# Reshaping a nanobody against IrtA

Our target is the iron import ATP-binding/permease protein IrtA from Actinomyces.

Target sequence: MGRGFQGAVLKMLRAPEHELAIIKAREAPPYTELTVQCPSLLGPGTNLPPTSWVRMWIPEGGREHQRAYTLTCLDREAATAQILVLHHDPAGPASRWALRAEPGSSVSVQLLGGTSYRTPADGDRMLLVGDLASAPAIAEAVEAAPPGCTVEVVMLAHADDWLPRASRPHRMSLVDPEAAEAVVLEEVDGAIGATARGGAPDWTWVALEMRLNRAVRRHLVSSGLERRSIQHQAYWVRGRAMGTTSSASSPR

Starting nanobody, numbered sequentially along the chain: EVQLVESGGGLVQPGGSLRLSCAASGFPFAQSNMSWVRQAPGKGLEWVATILAIGGSADYVDSVQGRFTISRDNAKKSLYLQMNSLRAEDTAVYYCARDNDNYDDVEERFKKRGQGTLVTVSS

Structure prediction before any mutation:
């Protein structure tokens, strides 16, 4: 079965499909870390700026489910990258697939581009706000920052969660993922103060659950940051399905 | 230029079901958050549902939670709304919108929307 039929769509421009070969799978709770290889996508010649993500076609039950994943740890010579599949309870199709993934298997993806990431200027005072879903993108953004930048990260994660980390210097403050909005905003205020020693961040990225993402963006604007200095991208939506389980977006 | 064309509206009895479709063009659909919004006769614009570009998670206004399902097909550049257990209060013109999350005001947030499709829930 697989994907939906492409009928008389007005414009049939499609991103090329690529097959990612799984070469290694490692458990790094709350993630499964997949090392993948794909010369056509990950080798030299494809533009893959920080925070680039792929649409992955996850097979299950005669269907294919679409999920977005950030490309991390890109090695253009080896044509490899890592993909961190975040697990939720209860597991969805991507989580179940990742737990069964073995070297020698493959998965189809399309490159659809990155986020609204803009390269920081050297010396920028950077503030990033994220959670377990956006942590891979945040790590890539921080790793790519020019050496003169100062970097403050507010991360919604538990202290015992494994997190991808950039190798360059940065400061990370953890906030309980279930903290009230006001607590998150208070931590953001603390990080604003830390980034600039009394000045405002020059470069900000907010990558959270949709409702909280809007709240933090609003707060940053009301705190005096220019809208154009704030990049933001909602990464997920907290579910309200019966049983209080996050719902997936696609029809199942 | 952004183009959004809704279809699938019609007359349905209370408790019935309807599936709305939206054909999108003129913008990077797969990278855009997409929403359904509605306007009941004589009322303002009301947000109904949003589906994210990244991850494909969805959120709904409380009054439709559990009854409506938003979905997207990025290959077809199409957005859908499956509406079940319809009630008279769901009667409205339904719009497919490119969600501009930079704005809190509903008119600015959903400025890029189609012409709409009428859903009437009546005995």
């Amino acid at each position: 079965m697989g994907r939906g039929f492409q009928g008389a769509v007005l414009k049939m421009l499609r991103a090329p499909e690529h097959e990612l070969a799984i070469i290694k799978a490692r458990e790094a709770p709350p993630y499964t870390e997949l090392t993948v290889q794909c010369p056509s996508l990950l080798g030299p010649g494809t533009n893959l700026p920080p925070t680039s993500w792929v649409r992955m076609w996850i097979p299950e039950g005669g269907r294919e489910h679409q999920r977005a994943y950030t490309l991390t740890c890109l090695d253009r010579e080896a044509a490899t990258a890592q993909i961190l599949v975040l697990h939720h309870d209860p597991a969805g199709p991507a989580s179940r697939w990742a737990l069964r993934a073995e070297p020698g298997s493959s998965v189809s993806v399309q490159l659809l581009g990155g986020t609204s990431y803009r390269t920081p200027a050297d010396g920028d005072r950077m503030l990033l706000v994220g959670d377990l879903a956006s942590a891979p993108a945040i790590a890539e953004a921080v790793e790519a920052a020019p050496p003169g930048c100062t970097v403050e990260v507010v991360m919604l994660a538990h202290a015992d969660d494994w997190l991808p980390r950039a190798s360059r210097p940065h400061r990370m403050s953890l906030v309980d993922p279930e903290a009230a909005e006001a607590v998150v905003l208070e931590e953001v205020d603390g990080a604003i103060g830390a980034t600039a020693r009394g000045g405002a961040p020059d470069w900000t990225w907010v990558a959270l659950e949709m409702r909280l993402n809007r709240a933090v963006r609003r707060h940053l604007v009301s705190s005096g940051l220019e809208r154009r200095s704030i990049q933001h991208q909602a990464y997920w939506v907290r579910g309200r399905a019966m049983g209080t389980t996050s719902s997936a977006s696609s029809p199942r | 230029e952004v183009q959004l064309v809704e279809s699938g509206g019609g007359l349905v009895q209370p408790g019935g079901s309807l599936r709305l479709s939206c054909a999108a063009s003129g913008f990077p659909f797969a990278q855009s958050n997409m929403s359904w919004v509605r306007q009941a006769p004589g009322k303002g614009l009301e947000w109904v549902a949003t589906i994210l570009a990244i991850g494909g998670s969805a959120d709904y206004v409380d009054s439709v939670q559990g009854r409506f399902t938003i979905s997207r097909d990025n290959a077809k550049k199409s957005l859908y709304l499956q509406m079940n257990s319809l009630r008279a209060e769901d009667t409205a013109v339904y719009y497919c919108a490119r969600d501009n999350d930079n704005y809190d005001d509903v008119e600015e947030r959903f400025k890029k929307r189609g012409q709409g499709t009428l859903v009437t829930v009546s005995s």

Every structure and every effect on binding here is a computed prediction, not a measurement.

## I51M, D101Q and D104K

Once I51M, D101Q and D104K are in the sequence, predicted affinity is far lower. In the starting design, I51 in CDR2 has no lasting contact, while in CDR3, D101 rests against target R214 and D104 forms salt bridges with target R214 and R218. The mutant cannot be placed reliably on the target. A lysine facing those arginines is a plausible culprit, but the replacements arrive together. The starting design remains our template, the best design so far, on which we build.

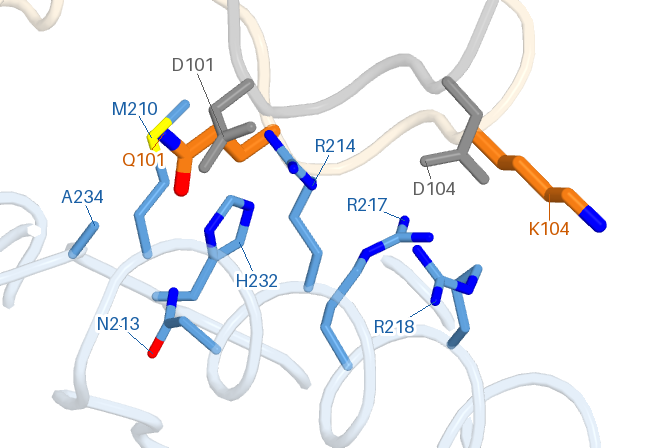
D101Q and D104K near target R214, R217 and R218, with old side chains in gray, new ones in orange and target residues in blue. Each close-up shows one of several predicted models, with close polar atoms joined by dashes; some don't hold up in repeat predictions, and the text doesn't count them.

## R109S

Predicted affinity after R109S stands below that of the template. This may surprise you, because this CDR3 arginine lies against target R214, positive beside positive. Serine removes that repulsion but finds no steady partner, and the nanobody shifts. Target R214 gains a hydrogen bond from binder T50 and loses its salt bridge to binder D104. Perhaps R109 helps position the loop, and it stays.

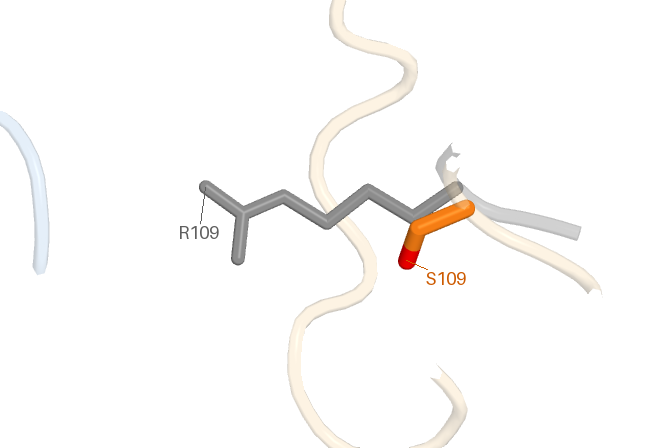
R109S, with the old binder laid onto the new pose.

## L52I

The computed effect of L52I on affinity is beneficial. In CDR2, the leucine nestles against a hydrophobic patch formed by target M210, A234, W236 and V237. Isoleucine keeps these partners and also reaches target Y235. The two side chains are the same size, so branching closer to the backbone probably just fits better. This mutant becomes the template.

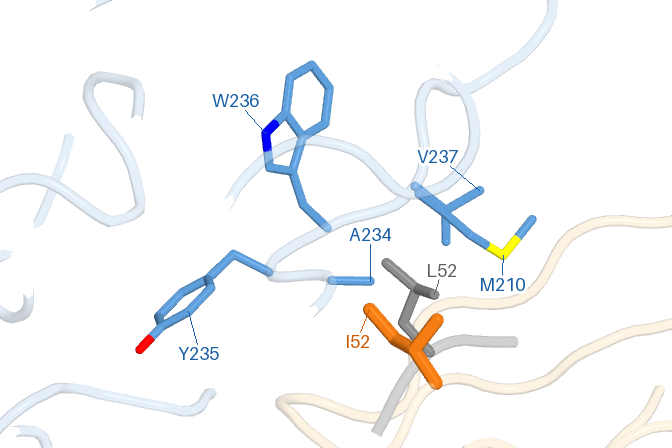
L52I among target M210, A234, Y235, W236 and V237.

## I54L, N102Q and D104W

With I54L, N102Q and D104W, binding is expected to fall far below the template's. In the template, I54 of CDR2 lies against target W53, Q233 and Y235. In CDR3, N102 hydrogen-bonds to target R217 and H232, and D104 pairs with target R214, R217 and R218. No dependable complex emerges for the mutant. Tryptophan cannot supply those salt bridges, though any of the replacements could contribute. We keep none.

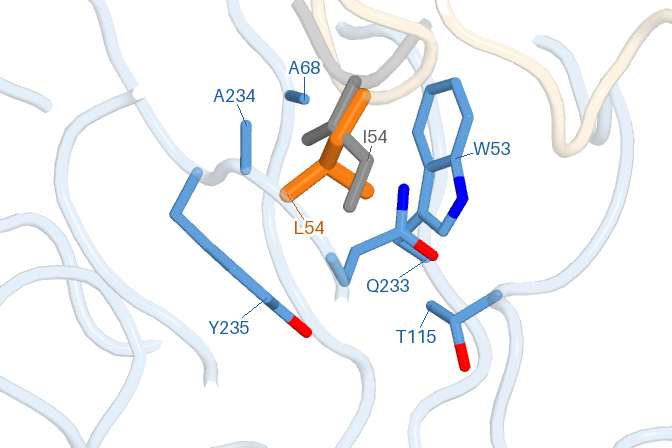
I54L near target W53, Q233 and Y235.

## S57D

Next comes S57D, which is predicted neither to help nor to hurt appreciably. This CDR2 serine touches target V237. Aspartate also touches target W236 and hydrogen-bonds to the V237 backbone, but binder framework residue D62 loses its salt bridge to target R240. Gain and loss may cancel, and the template is unchanged.

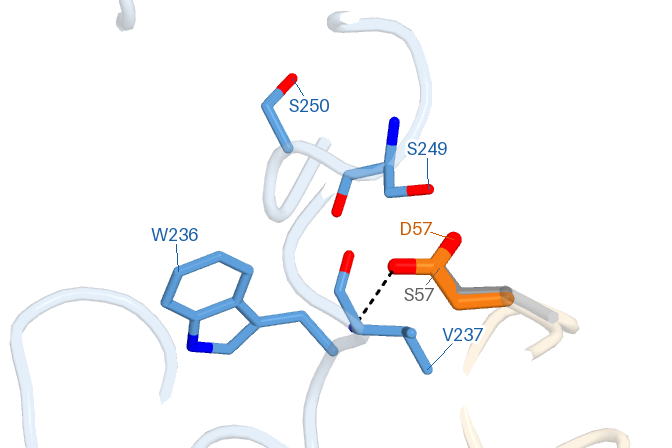
S57D beside target W236 and V237.

## I52L, G55N and S57A

In the I52L, G55N and S57A mutant, modelled recognition of the target is far poorer. Within CDR2, leucine gives up target Y235, while A57 touches target V237 as serine did. G55 only grazes target W53 and A68, whereas asparagine hydrogen-bonds to the target's Y235 backbone. Elsewhere, the backbone of binder D101 gains a hydrogen bond to target R214, and binder D62 loses target R240.

Undoing L52I probably accounts for some of the drop, and losing a flexible glycine might add to it. The template stands.

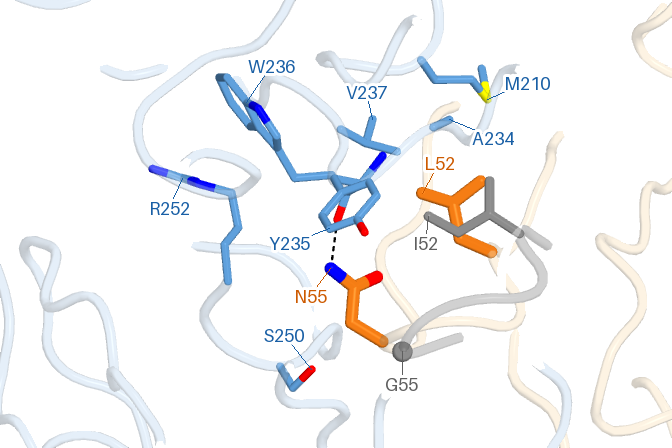
I52L and G55N near target M210, Y235, W236 and V237.

## I54W

Put I54W into the sequence, and predicted affinity is much lower. Isoleucine fits against target W53, Q233 and Y235, but with tryptophan we get no trustworthy binding arrangement. The natural inference is that the large indole ring does not fit here, so we retain isoleucine.

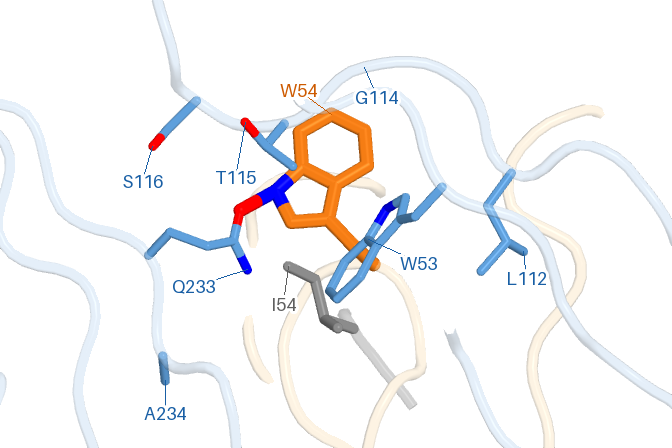
I54W near target W53, L112 and Q233.

## I54W, S57H and R109Q

After I54W, S57H and R109Q, computed affinity stands far below the template's. The original residues meet the target around W53, V237 and R214, respectively, and the mutant's placement is too uncertain to give us new contacts. Since I54W does similar damage alone, we learn little about its companions. None is carried forward.

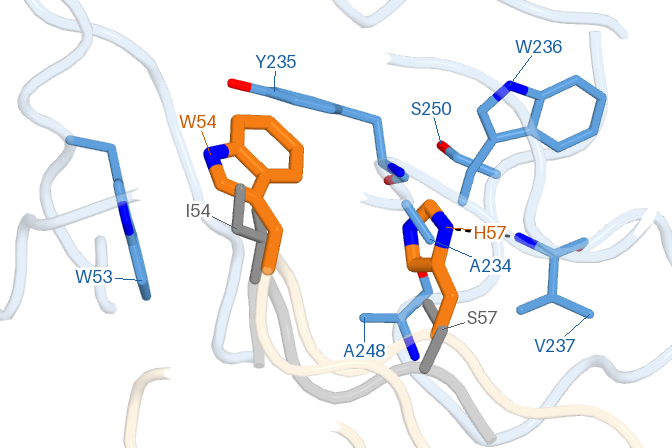
I54W and S57H near target W53, Y235, W236 and V237.

## D101Q

For D101Q, essentially no effect on affinity is expected. In the template, aspartate forms a salt bridge with target R214 and touches target H232. Glutamine gives up both interactions, but still leans on R214, picks up target M210 and keeps the hydrogen bond from its own backbone to target R217. So the charge here seems dispensable. With no clear gain, the template stays.

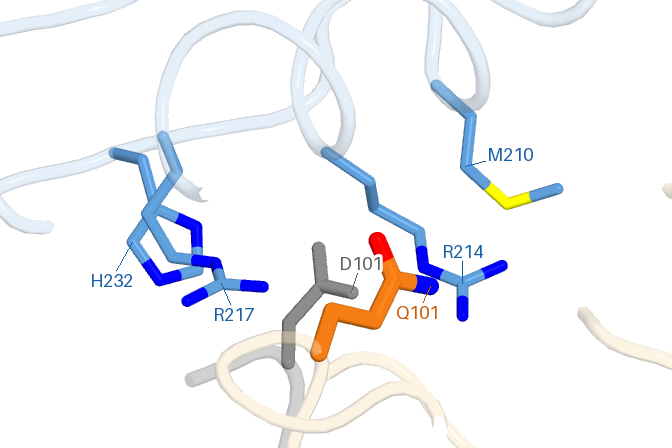
D101Q among target M210, R214, R217 and H232.

## D101Y

With D101Y, binding is expected to decrease sharply relative to the template. Tyrosine stays against target R214 and H232 and hydrogen-bonds to target N213 and H232. The salt bridge goes, the backbone hydrogen bond moves from target R217 to R214, and binder D59 loses touch with target M210. Glutamine removes the charge without harm, so I would suspect the bulky ring of disturbing the fit. We leave it behind.

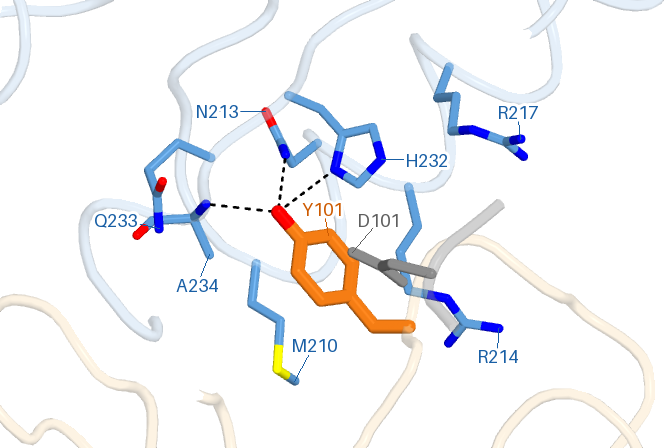
D101Y near target N213, R214, R217 and H232.

## D101N, N102T and R109E

Together, D101N, N102T and R109E hurt predicted binding. On the binder, N101 retains only a contact with target R214, without the salt bridge. T102 loses the hydrogen bonds to target R217 and H232 and merely brushes R214. You might expect E109 to pair with that arginine, yet it makes no lasting contact. The nanobody shifts, bringing its Q31 to target T115 and Q233, which apparently cannot make up for the CDR3 losses. We stay with the template.

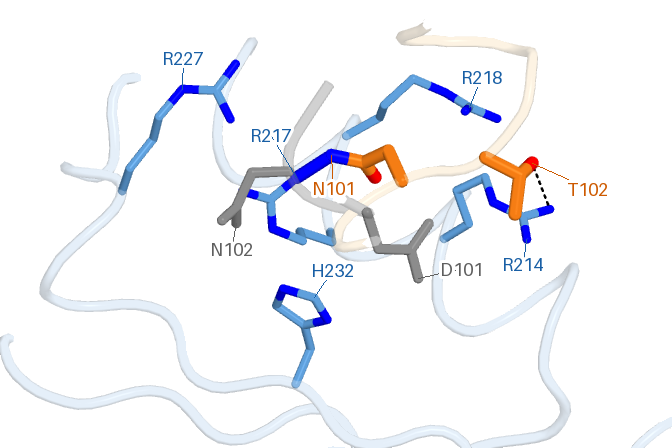
D101N and N102T near target R214, R217, R227 and H232.

## A58Y

In the A58Y mutant, predicted recognition is much poorer. Alanine and tyrosine alike only skim target V237 from this CDR2 position. Neighbouring binder D59 loses its contact with target M210, but the contacts do not really explain so large a drop. Alanine stays.

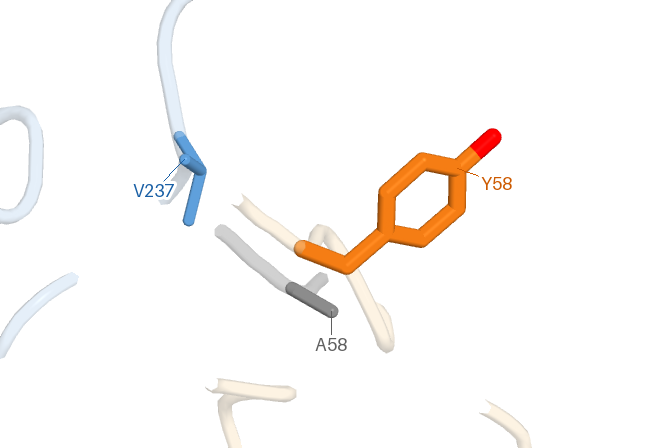
A58Y beside target V237.

## P28D, S57D and D101Q

Once P28D, S57D and D101Q are in place, predicted affinity is higher. Binder D57 again adds target W236 and a hydrogen bond to the V237 backbone, while Q101 trades the salt bridge with target R214 and contact with H232 for target M210. Position 28, in CDR1, has no steady partner before or after.

Remember that S57D and D101Q are each about neutral alone. The gain could come from P28D, perhaps through loop shape or distant attraction to an arginine-rich surface, or from the combination. The contacts cannot settle it. All three enter the template.

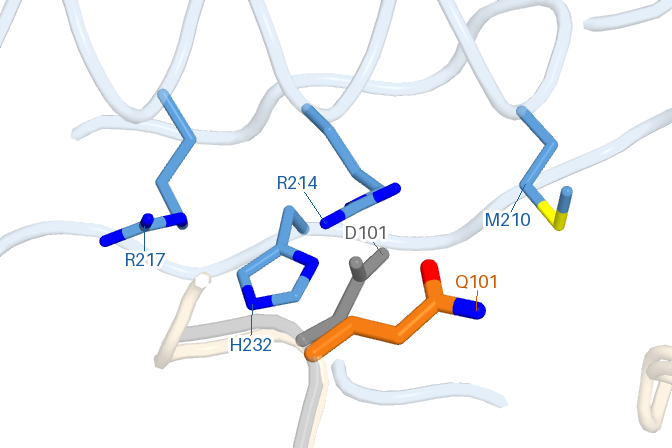
D101Q with target M210, R214, R217 and H232.

## Q31A

Computed affinity after Q31A stands above that of the template. This CDR1 glutamine touches target G114, and alanine settles against both G113 and G114. Nearby, the backbones of binder A30 and A53 gain hydrogen bonds to target R55, and A30 meets target L112. A smaller side chain seems to let the nanobody draw closer to this glycine-containing loop. We carry Q31A forward.

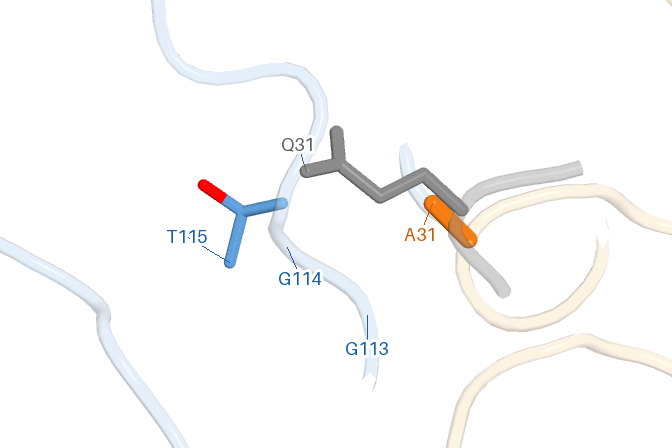
Q31A beside target G113, G114 and T115.

## R109W

The predicted effect of R109W on affinity is strongly detrimental. Tryptophan removes the positive charge near target R214 but has no steady contact itself. Binder Y60 gains a backbone hydrogen bond to target R240, and binder Y103 meets target R214. However, binder N102 loses its hydrogen bonds to target R217, R227 and H232. As with serine, the cost seems to fall elsewhere in CDR3, and the template keeps its arginine.

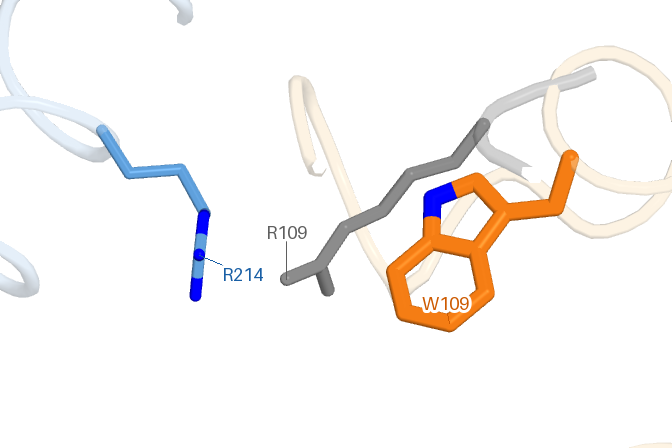
R109W near target R214.

## I52L, Q101D and Y103V

With I52L, Q101D and Y103V, binding is expected to decrease relative to the template. Leucine again loses target Y235. Aspartate regains the salt bridge to target R214 and contact with H232, but loses target M210 and the hydrogen bond to R217. Where Y103 of CDR3 rests on target R227, valine hardly reaches R227 or R214, and the nanobody shifts. The return to leucine probably contributes, though we cannot apportion the loss. The template stands.

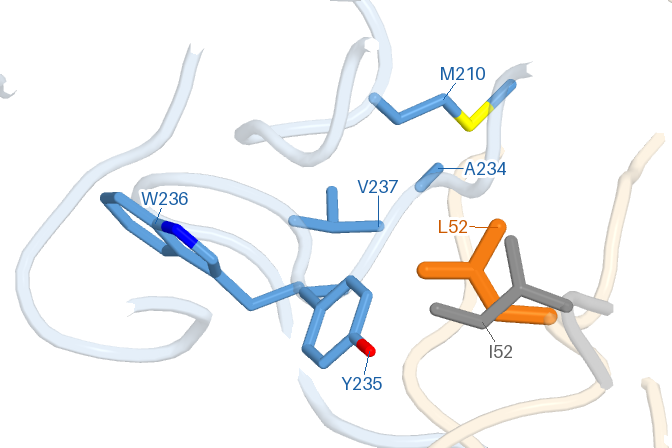
I52L among target M210, A234, Y235, W236 and V237.

## P28D, Q31A, L52I, S57D and D101Q together

The best design overall carries these five replacements. It is predicted to bind far better than the starting nanobody, with a confidently modelled interface.

Final sequence: EVQLVESGGGLVQPGGSLRLSCAASGFDFAASNMSWVRQAPGKGLEWVATIIAIGGDADYVDSVQGRFTISRDNAKKSLYLQMNSLRAEDTAVYYCARDNQNYDDVEERFKKRGQGTLVTVSS

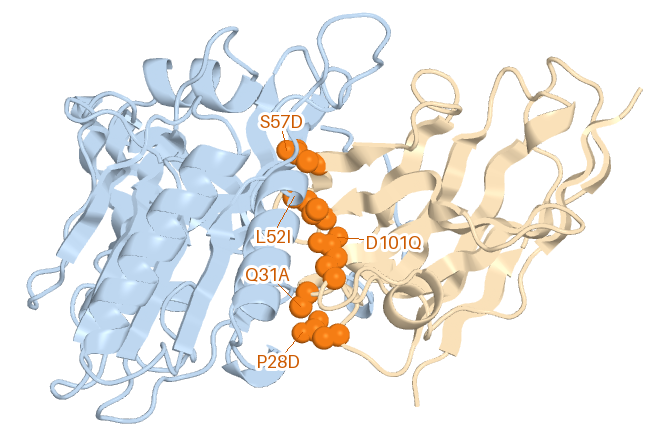
The whole final complex, with the target in pale blue, the binder in pale orange and side chains that differ from the start as orange spheres.

So what does IrtA want from a binder? In CDR2, the predictions favor compact, branched hydrophobic side chains: isoleucine at 52, against target M210 and A234 through V237, and isoleucine at 54, against target W53, Q233 and Y235. In CDR1, they favor a small residue at 31, beside target G113 and G114.

Facing the target's arginines, the favored design is acidic and polar. Binder D104 pairs with target R214, R217 and R218, binder D59 with R211 and R240, and binder D62 with R240. Binder N102 hydrogen-bonds to target H232 and, through its backbone, to R217 and R227. None of these is replaced alone, so their importance is inferred. Position 101 accepts aspartate or glutamine, and the evidence of a gain from D28, D57 and Q101 applies only to the set.

The predictions argue against large aromatics at binder positions 54, 58, 101 and 109, and against replacing R109 merely because it sits near a like charge. They also caution us that a new hydrogen bond may bring no gain when contacts elsewhere slip away.